Researcher: An aspartate sits on a strand among aromatic neighbours in our target, a NinX family phage protein from Pseudomonadota.

The target sequence is: MKVSELEGTLLDYWVARAEGLTKKGRWWCRDGAEWCTVEHFNPSARWEVGGPILERSLISVLYGPVDSIEAPGYWTGFIRPSDDIGFDASTPLVAGMRARVASWFGEEVPDTAD

The starting nanobody, numbered sequentially rather than by an antibody scheme, is: QVQLQESGGGLVQAGGSLRLSCAAAGRTFSGYGMGWFRQAPGKEREFVGTMIGGGGDTYYADSVKGRFIISRDNAKNTVYLQMNSLKPEDTAVYYCAARGYNRELGEPEYYWGQGTQVTVSS

Backbone model:
Amino acid sequence: MKVSELEGTLLDYWVARAEGLTKKGRWWCRDGAEWCTVEHFNPSARWEVGGPILERSLISVLYGPVDSIEAPGYWTGFIRPSDDIGFDASTPLVAGMRARVASWFGEEVPDTAD
Amino acid sequence: QVQLQESGGGLVQAGGSLRLSCAAAGRTFSGYGMGWFRQAPGKEREFVGTMIGGGGDTYYADSVKGRFIISRDNAKNTVYLQMNSLKPEDTAVYYCAARGYNRELGEPEYYWGQGTQVTVSS
């Protein structure tokens, strides 16, 4: 699956994997210790979770509307400030989290989580 | 830098169909947000539709919604605009555009193709 297509809980799963977490039951674990519940790790939807990840990973997120009142604005996440290629999304967190996942795994991840 | 080239324009009767192509060279295409725009004589360039990079999410202007379809072939590094049920008011030069980042200026930069003419006769 292409990282540019990840969304929702599948995106959040791969963000957790990029952050070095291991899933055990209902928990994300770090070094074998329960760190937070899977249900509460939603960085693509919550700034409280995703914002610190953007900051630590130095992910840039840029808004880029086209010149038209009918054109939707969208967001692009960049792994590096010098990149001219990024990861688009309709929200800044999804764009940034896609860039975070790609920074670790590249442009593709396995089709299945777990 | 990405280099864009549109093709597939031409003359078509109202109610007909055309498929435009936008081929990219020089850079991997899958990371760019891609859009289609058009400009009729004496008018400002207007948004037609966009595909958010790689994911397949598409958005269309109300004037073309349901008639135009954007698709992508990553193996050919090409984006398409399938135009169905064409109307005389669809007559314009059609441009593809990619959103990049200008490293020297530190800001977004749009890369435009040269355009391809579509003429719809009544």
């Amino acid at each position: 699956m292409k990282v540019s297509e990840l969304e929702g809980t599948l995106l959040d799963y791969w963000v957790a994997r990029a952050e070095g977490l291991t899933k055990k039951g209902r928990w994300w674990c770090r070094d074998g210790a329960e760190w937070c519940t899977v249900e509460h790790f939603n960085p693509s939807a919550r700034w409280e979770v995703g914002g610190p990840i953007l900051e630590r990973s130095l992910i840039s997120v840029l808004y880029g509307p086209v010149d038209s009142i009918e054109a939707p604005g969208y967001w692009t996440g960049f792994i590096r400030p010098s990149d001219d290629i990024g990861f688009d999304a309709s929200t800044p967190l999804v764009a940034g989290m896609r860039a975070r996942v790609a920074s670790w795994f590249g442009e593709e991840v396995p089709d299945t989580a777990d | 830098q990405v280099q864009l080239q549109e093709s597939g324009g031409g003359l078509v009767q109202a109610g007909g169909s055309l498929r435009l192509s936008c081929a990219a060279a020089g850079r991997t295409f899958s990371g760019y947000g891609m859009g289609w725009f058009r400009q009729a004589p004496g008018k400002e360039r207007e948004f037609v539709g966009t595909m958010i990079g790689g994911g397949g999410d598409t958005y269309y202007a109300d004037s073309v919604k349901g008639r135009f379809i954007i698709s992508r072939d990553n193996a050919k590094n090409t984006v398409y605009l399938q135009m169905n049920s064409l109307k005389p008011e669809d007559t314009a030069v059609y441009y593809c555009a990619a959103r990049g980042y200008n490293r020297e200026l530190g800001e977004p930069e749009y890369y435009w193709g040269q355009g391809t003419q579509v003429t719809v006769s009544s």

Modeller: Every structure and outcome here is a computational prediction, and none comes from an assay. Each trial is compared with the parent sequence, the best design so far.

Researcher: Does T50→V/G53→Y/Y101→F help or hurt the nanobody?

Modeller: It is predicted to hurt. It removes hydroxyls from CDR2 and CDR3 and puts a ring on a CDR2 glycine. Neither the start nor this variant has a reliable placement on the target, so contacts cannot explain why.

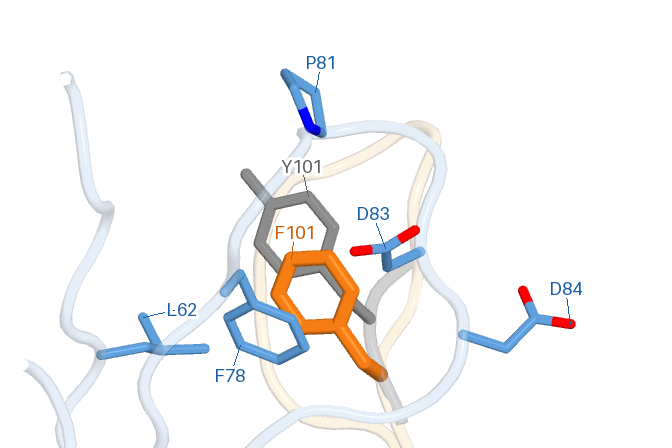
Binder Y101→F, with the old side chain gray, the new one orange, and target residues including L62, F78 and D84 blue. Dashes in these pictures mark polar contacts in a single prediction; the discussion ignores those that don't recur across predictions.

Researcher: How does F29→S/I52→F/R99→G change affinity?

Modeller: It lowers predicted affinity. CDR1 loses a ring, CDR2 gains one, and CDR3 trades a positive charge for flexibility. The binding geometry remains uncertain.

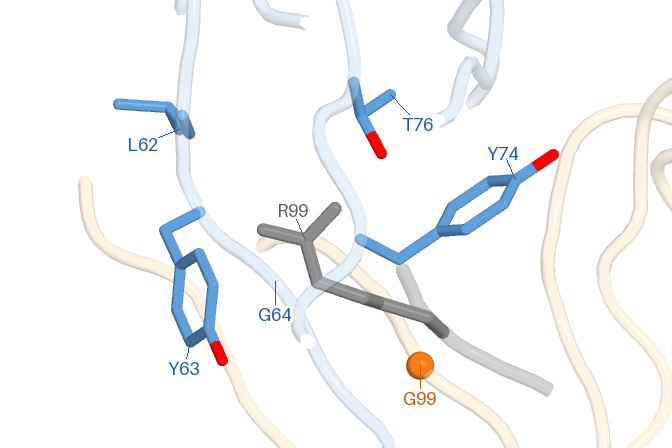
Binder R99→G with target G64, Y74 and T76.

Researcher: Does G31→F/Y32→F/R99→I retain, exceed or fall short of the parent sequence's binding?

Modeller: It falls short in the prediction. Making CDR1 and CDR3 greasier at these positions yields no defined interface.

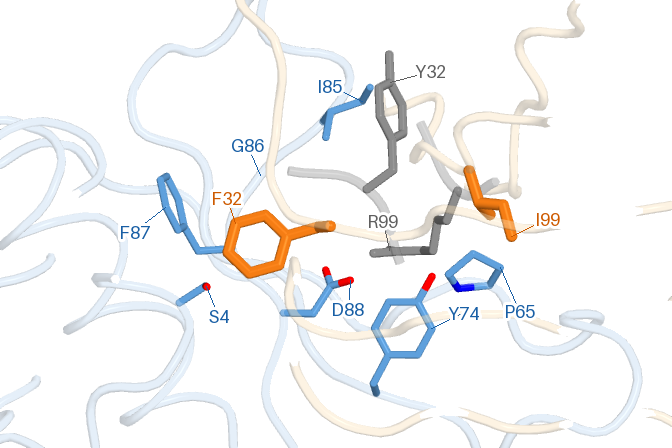
Binder Y32→F/R99→I with target Y74, I85 and D88.

Researcher: Does R27→Y/I52→A/G55→K help?

Modeller: It is expected to hurt. A positive charge leaves CDR1 and another enters CDR2, where the isoleucine shrinks. There are no dependable contacts to interpret.

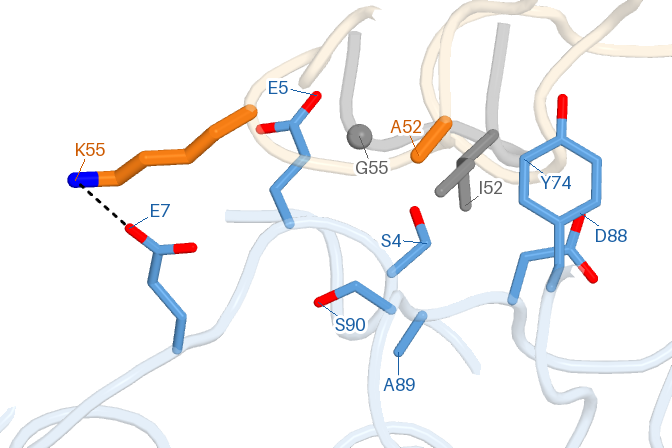
Binder I52→A/G55→K with target E5, Y74 and D88.

Researcher: What does G31→P/G54→Q/Y59→F do to affinity?

Modeller: Computed affinity drops. CDR1 and CDR2 each give up a flexible glycine, and CDR2 loses a hydroxyl, without settling the nanobody anywhere.

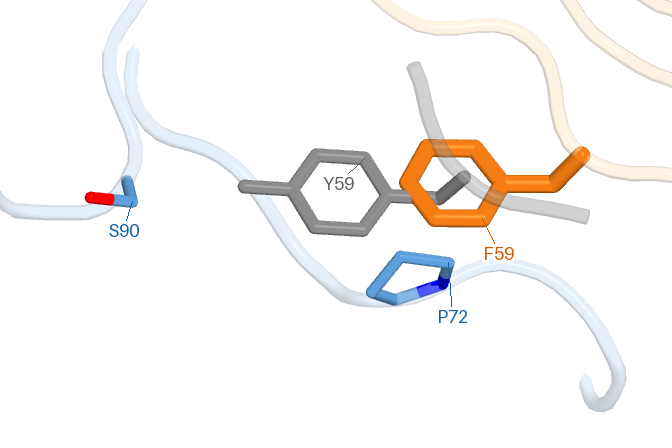
Binder Y59→F with target P72 and S90.

Researcher: How does I52→K/R99→Q/R103→Q compare?

Modeller: Its predicted binding falls short. CDR2 gains a charge and two CDR3 arginines become neutral amides, but the complex is too uncertain to suggest a cause.

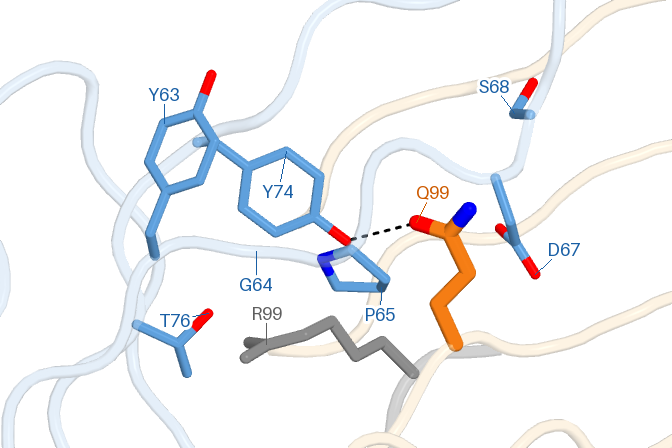
Binder R99→Q with target G64, Y74 and T76.

Researcher: Does T28→L/G54→I/Y101→S help or hurt?

Modeller: It hurts modelled binding. Aliphatic side chains enter CDR1 and CDR2 while CDR3 loses a ring, again with no clear docking.

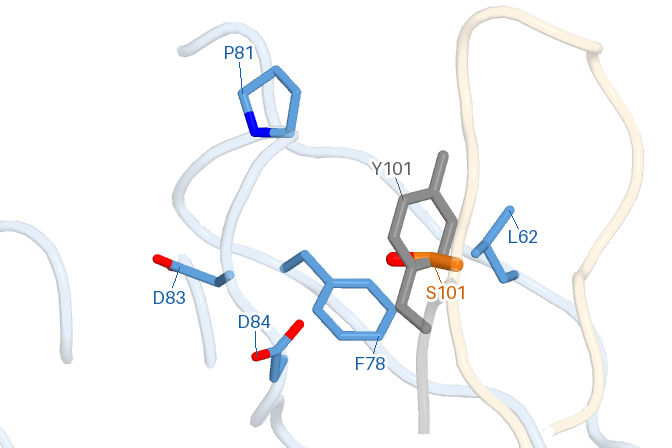
Binder Y101→S with target L62, F78 and D84.

Researcher: How does T28→Y/Y101→M/P108→F change affinity?

Modeller: It raises predicted affinity, and this becomes the parent sequence. A defined interface now appears. In CDR1, Y28 rests against target E107. In CDR3, M101 lies against target F78 and D84, with a hydrogen bond between its backbone and that of D84, while binder F108 covers target L62, G64, T76 and F78.

A ring plausibly suits that largely nonpolar patch, where the glycine leaves room for a close approach. The three mutations arrive together, though, so none earns the credit alone.

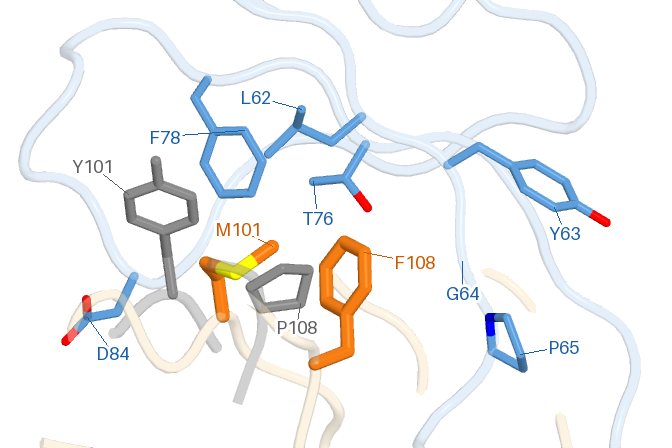
Binder Y101→M/P108→F with target L62, G64, T76, F78 and D84.

Researcher: Does S30→K/Y59→W/F108→L retain that binding?

Modeller: It is predicted to fall short. In CDR1, S30 hydrogen-bonds to target S4, whereas lysine finds no lasting partner. In CDR2, W59 keeps target P72 but loses A71, and in CDR3, L108 no longer reaches target F78.

The nanobody also shifts. It gains framework contacts and a salt bridge from its R27 to target D84, but its losses include the backbone bond from its G31 to target D88, the strand aspartate. The losses may outweigh the gains.

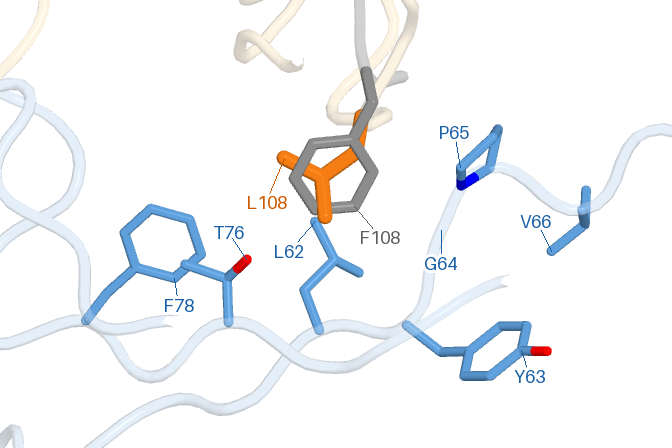
Binder F108→L with target L62, G64, T76 and F78.

Researcher: Does Y28→R/G33→L/G53→D help or hurt?

Modeller: It hurts predicted binding badly, and the defined interface disappears. In the parent sequence, Y28 meets target E107, the backbone of G33 in CDR1 bonds to target D88, and G53 in CDR2 grazes target D88 and R98. Leucine might crowd that aspartate, and a second acid might repel it.

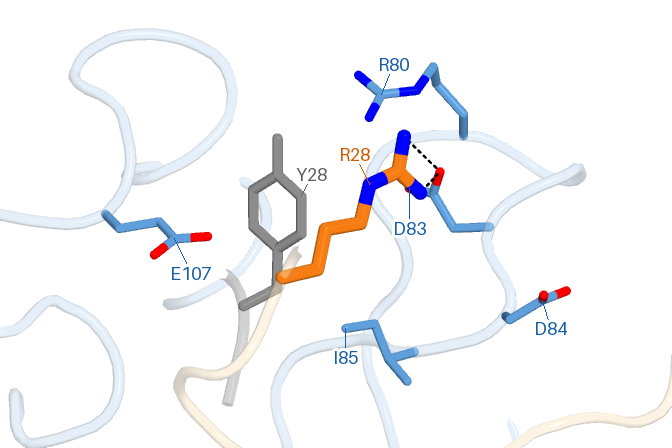
Binder Y28→R with target I85 and E107.

Researcher: How does R99→K alone change affinity?

Modeller: It lowers computed affinity sharply, leaving no reliable placement. From CDR3, R99 forms a salt bridge with target D88, lies against target Y74, and hydrogen-bonds to target T76 and the G64 backbone. Lysine keeps the charge, so charge alone seems insufficient. Its single amino group probably cannot replace the flat guanidinium, which donates hydrogen bonds in several directions.

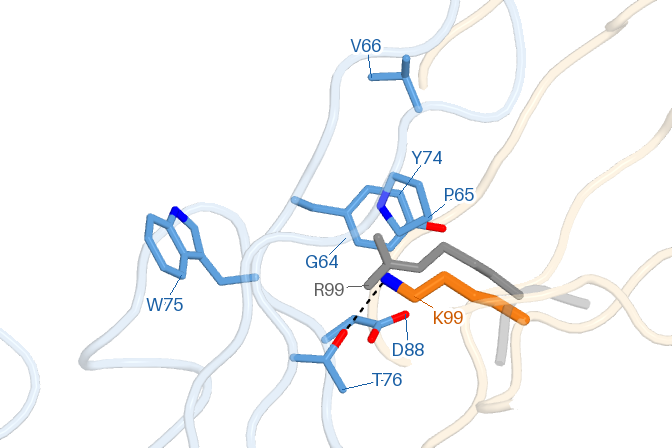
Binder R99→K with target G64, Y74, T76 and D88.

Researcher: Where does Y28→P/G54→P/Y110→M stand against the parent sequence?

Modeller: Its modelled binding falls far short, with no clear docking. The ring that meets target E107 is gone. Binder G54 only brushes target S4 and E5 in the parent sequence, and Y110 in CDR3 has no consistent partner. The prolines may also distort CDR1 and CDR2.

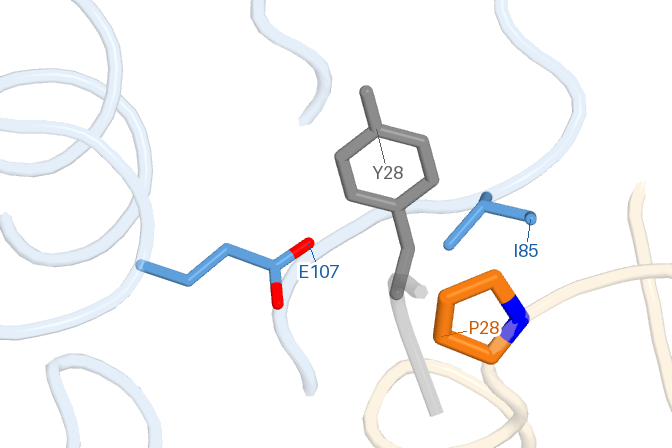
Binder Y28→P with target I85 and E107.

Researcher: Does R27→K/Y28→A/Y110→T help or hurt?

Modeller: It is predicted to hurt greatly, and the complex becomes uncertain. Binder R27 skims target E107 beforehand, alongside Y28. Alanine removes most of the packing surface at 28, although losing the CDR3 tyrosine could also matter, perhaps through loop shape.

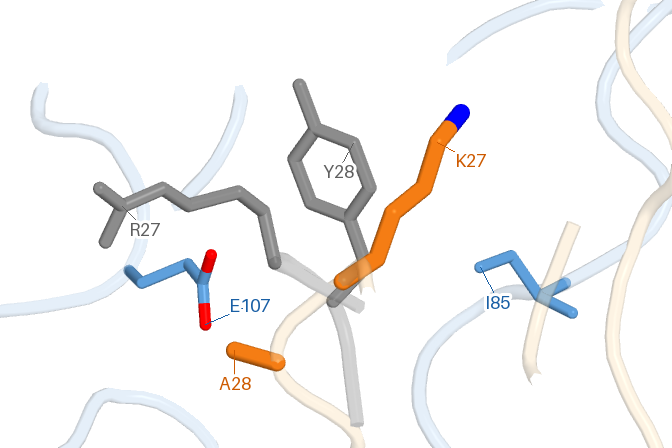
Binder R27→K/Y28→A, laid onto the earlier design's pose, with target I85 and E107.

Researcher: What happens to affinity with Y28→Q/I52→Y/E109→Y?

Modeller: Predicted affinity falls, though the nanobody stays docked. Binder Q28 only grazes target K2 and E107. In CDR2, Y52 keeps isoleucine's contact with target Y74 and adds a hydrogen bond to the target P72 backbone. In CDR3, Y109 bonds to target D84, where glutamate had no steady partner.

However, binder R99 loses its contacts with target Y74 and T76. The new hydrogen bonds may not repay that disturbance and the reduced packing in CDR1.

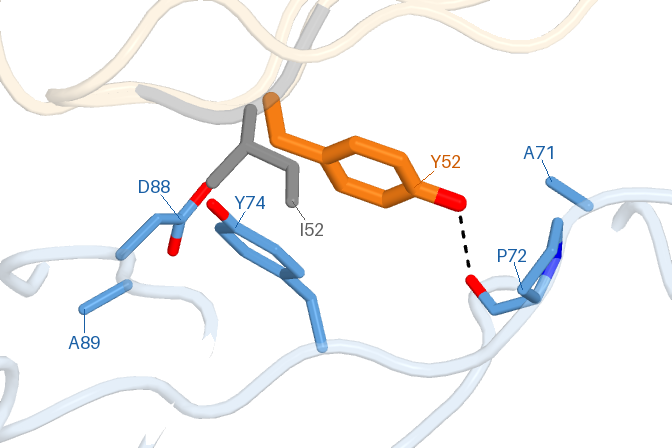
Binder I52→Y with target P72, Y74 and D88.

Researcher: Does R99→Q by itself retain, exceed or fall short of the parent sequence's binding?

Modeller: It falls far short in the prediction, with no settled interface. Glutamine can hydrogen-bond, but it is shorter and cannot form the salt bridge with target D88. Taken with lysine, this suggests the site needs both arginine's charge and its shape.

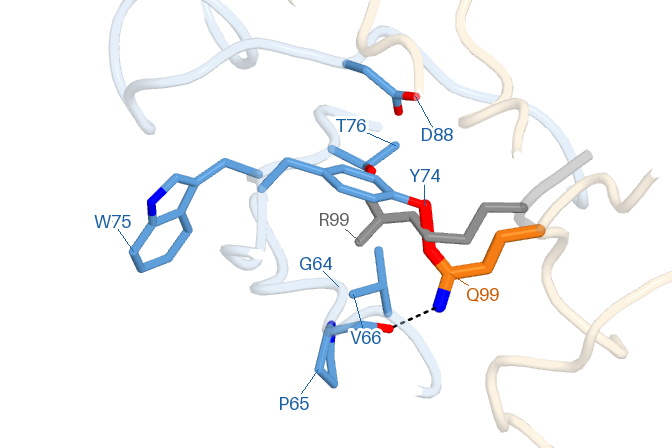
Binder R99→Q with target G64, Y74, T76 and D88.

Researcher: Does I52→M/G53→R/R103→F help or hurt?

Modeller: It hurts computed binding severely, leaving no trustworthy contacts. In the parent sequence, I52 touches target Y74, and R103 in CDR3 bonds to the backbone of target P81 and D83. A phenylalanine side chain cannot donate such bonds, and an arginine at binder position 53 could be crowded or repelled by target R98.

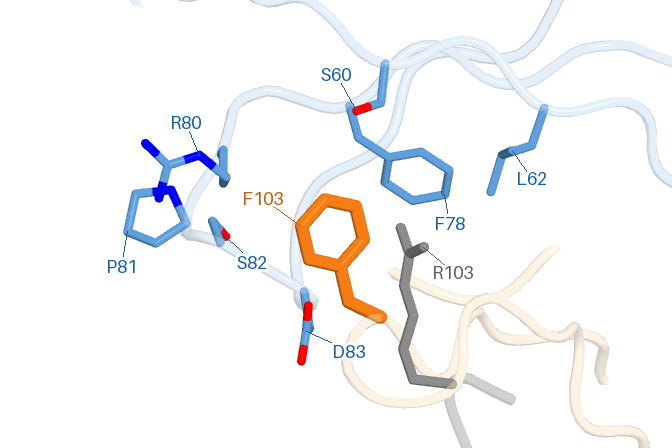
Binder R103→F with target F78, P81 and D83.

Researcher: How does Y28→H/Y59→F/Y110→I change affinity?

Modeller: Expected affinity drops steeply, and the placement is lost. Three binder tyrosines go at once: Y28 against target E107, Y59 against target A71 and P72, and the unpartnered Y110. Those modest contacts do not readily explain so large a fall.

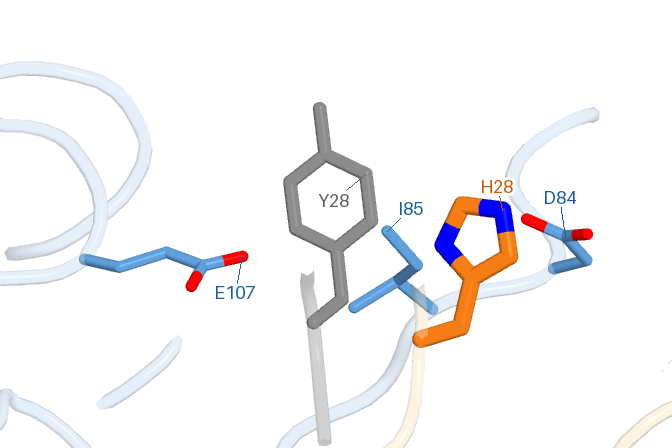
Binder Y28→H with target D84, I85 and E107.

Researcher: How does Y32→N compare with the parent sequence?

Modeller: It exceeds it in predicted binding and is carried forward. This CDR1 asparagine keeps tyrosine's packing against target I85 and adds a hydrogen bond to target D88. A short amide probably fits better beside that carboxylate than a long phenol.

Elsewhere, binder S30 trades a hydrogen bond with target S4 for one with E107, and framework F37 and F47 take over target A71 and P72 from binder Y59. The gain belongs to this mutation, but may include these adjustments.

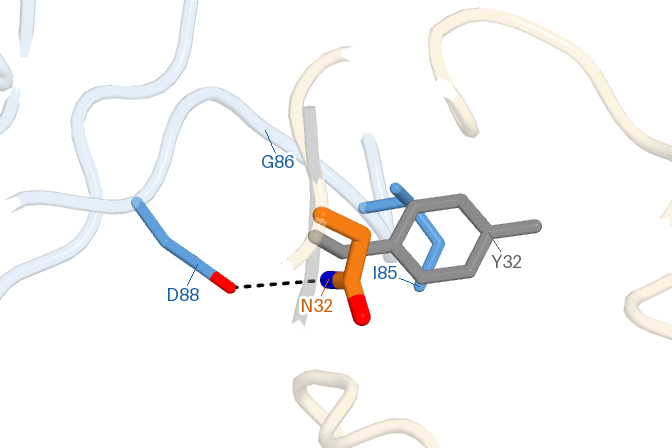
Binder Y32→N with target I85, G86 and D88.

Researcher: Does F29→L/M101→Y/E109→Y help or hurt?

Modeller: It is predicted to help, and all three mutations are kept. Binder Y101, the original residue, preserves methionine's contact with target F78 and the backbone bond to D84, and also reaches target L62. In CDR1, L29 only skims target I85 and E107, as phenylalanine does. Binder Y109 brushes target V66, like glutamate, and now D84.

Binder R45, N74 and R103 gain packing on target I69, E5 and P81 respectively, while R103 loses its bond to target D83 and binder F108 leaves target F78. Broader coverage by Y101 and one less acid near an acidic loop are plausible benefits, but neither is isolated.

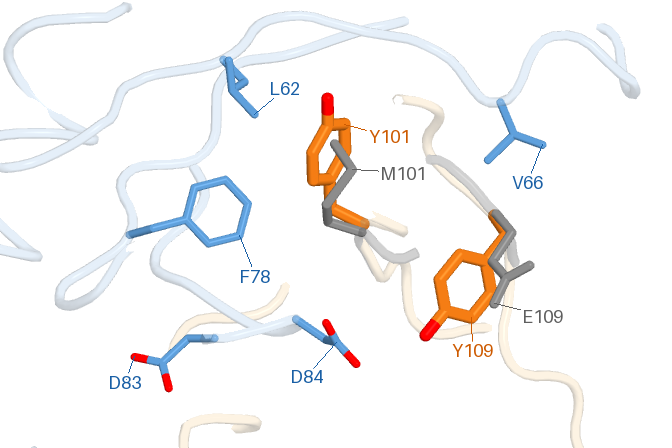
Binder M101→Y/E109→Y with target L62, V66, F78 and D84.

Researcher: Which design is best overall?

Modeller: That one, whose predicted binding is far better than the start's. It carries T28→Y/F29→L/Y32→N/P108→F/E109→Y, and its interface is modelled with confidence.

Its sequence is: QVQLQESGGGLVQAGGSLRLSCAAAGRYLSGNGMGWFRQAPGKEREFVGTMIGGGGDTYYADSVKGRFIISRDNAKNTVYLQMNSLKPEDTAVYYCAARGYNRELGEFYYYWGQGTQVTVSS

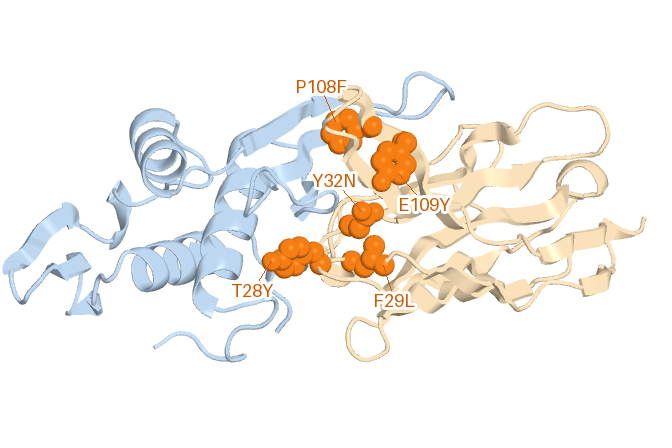
The whole final complex, with the target pale blue, the binder pale orange and side chains that differ from the start as orange spheres.

Researcher: What does this target want from a binder?

Modeller: The predictions favor a polar network around target D88, and single mutations support two parts of it: arginine at binder position 99, which also engages target G64, Y74 and T76, and asparagine over tyrosine at 32. The backbones of binder G31 and G33 bond to D88 too, although the N32 bond is not evident in the final complex.

Around that centre they favor aromatic packing, on evidence from combined mutations. Binder Y28 ends up against target I79, I85, F87 and E107, binder Y101 against target L62 and F78, and binder F108 across target L62, G64 and T76. Binder I52 adds nonpolar contact with target Y74, R103 bonds to the target P81 backbone, and framework residues cover target I69, A71 and P72.

The predictions argue against replacing binder R99, even with lysine. More tentatively, they disfavor replacing Y28 or Y110, shrinking F108, and putting bulk, charge or proline on the binder's glycines at 33, 53 and 54.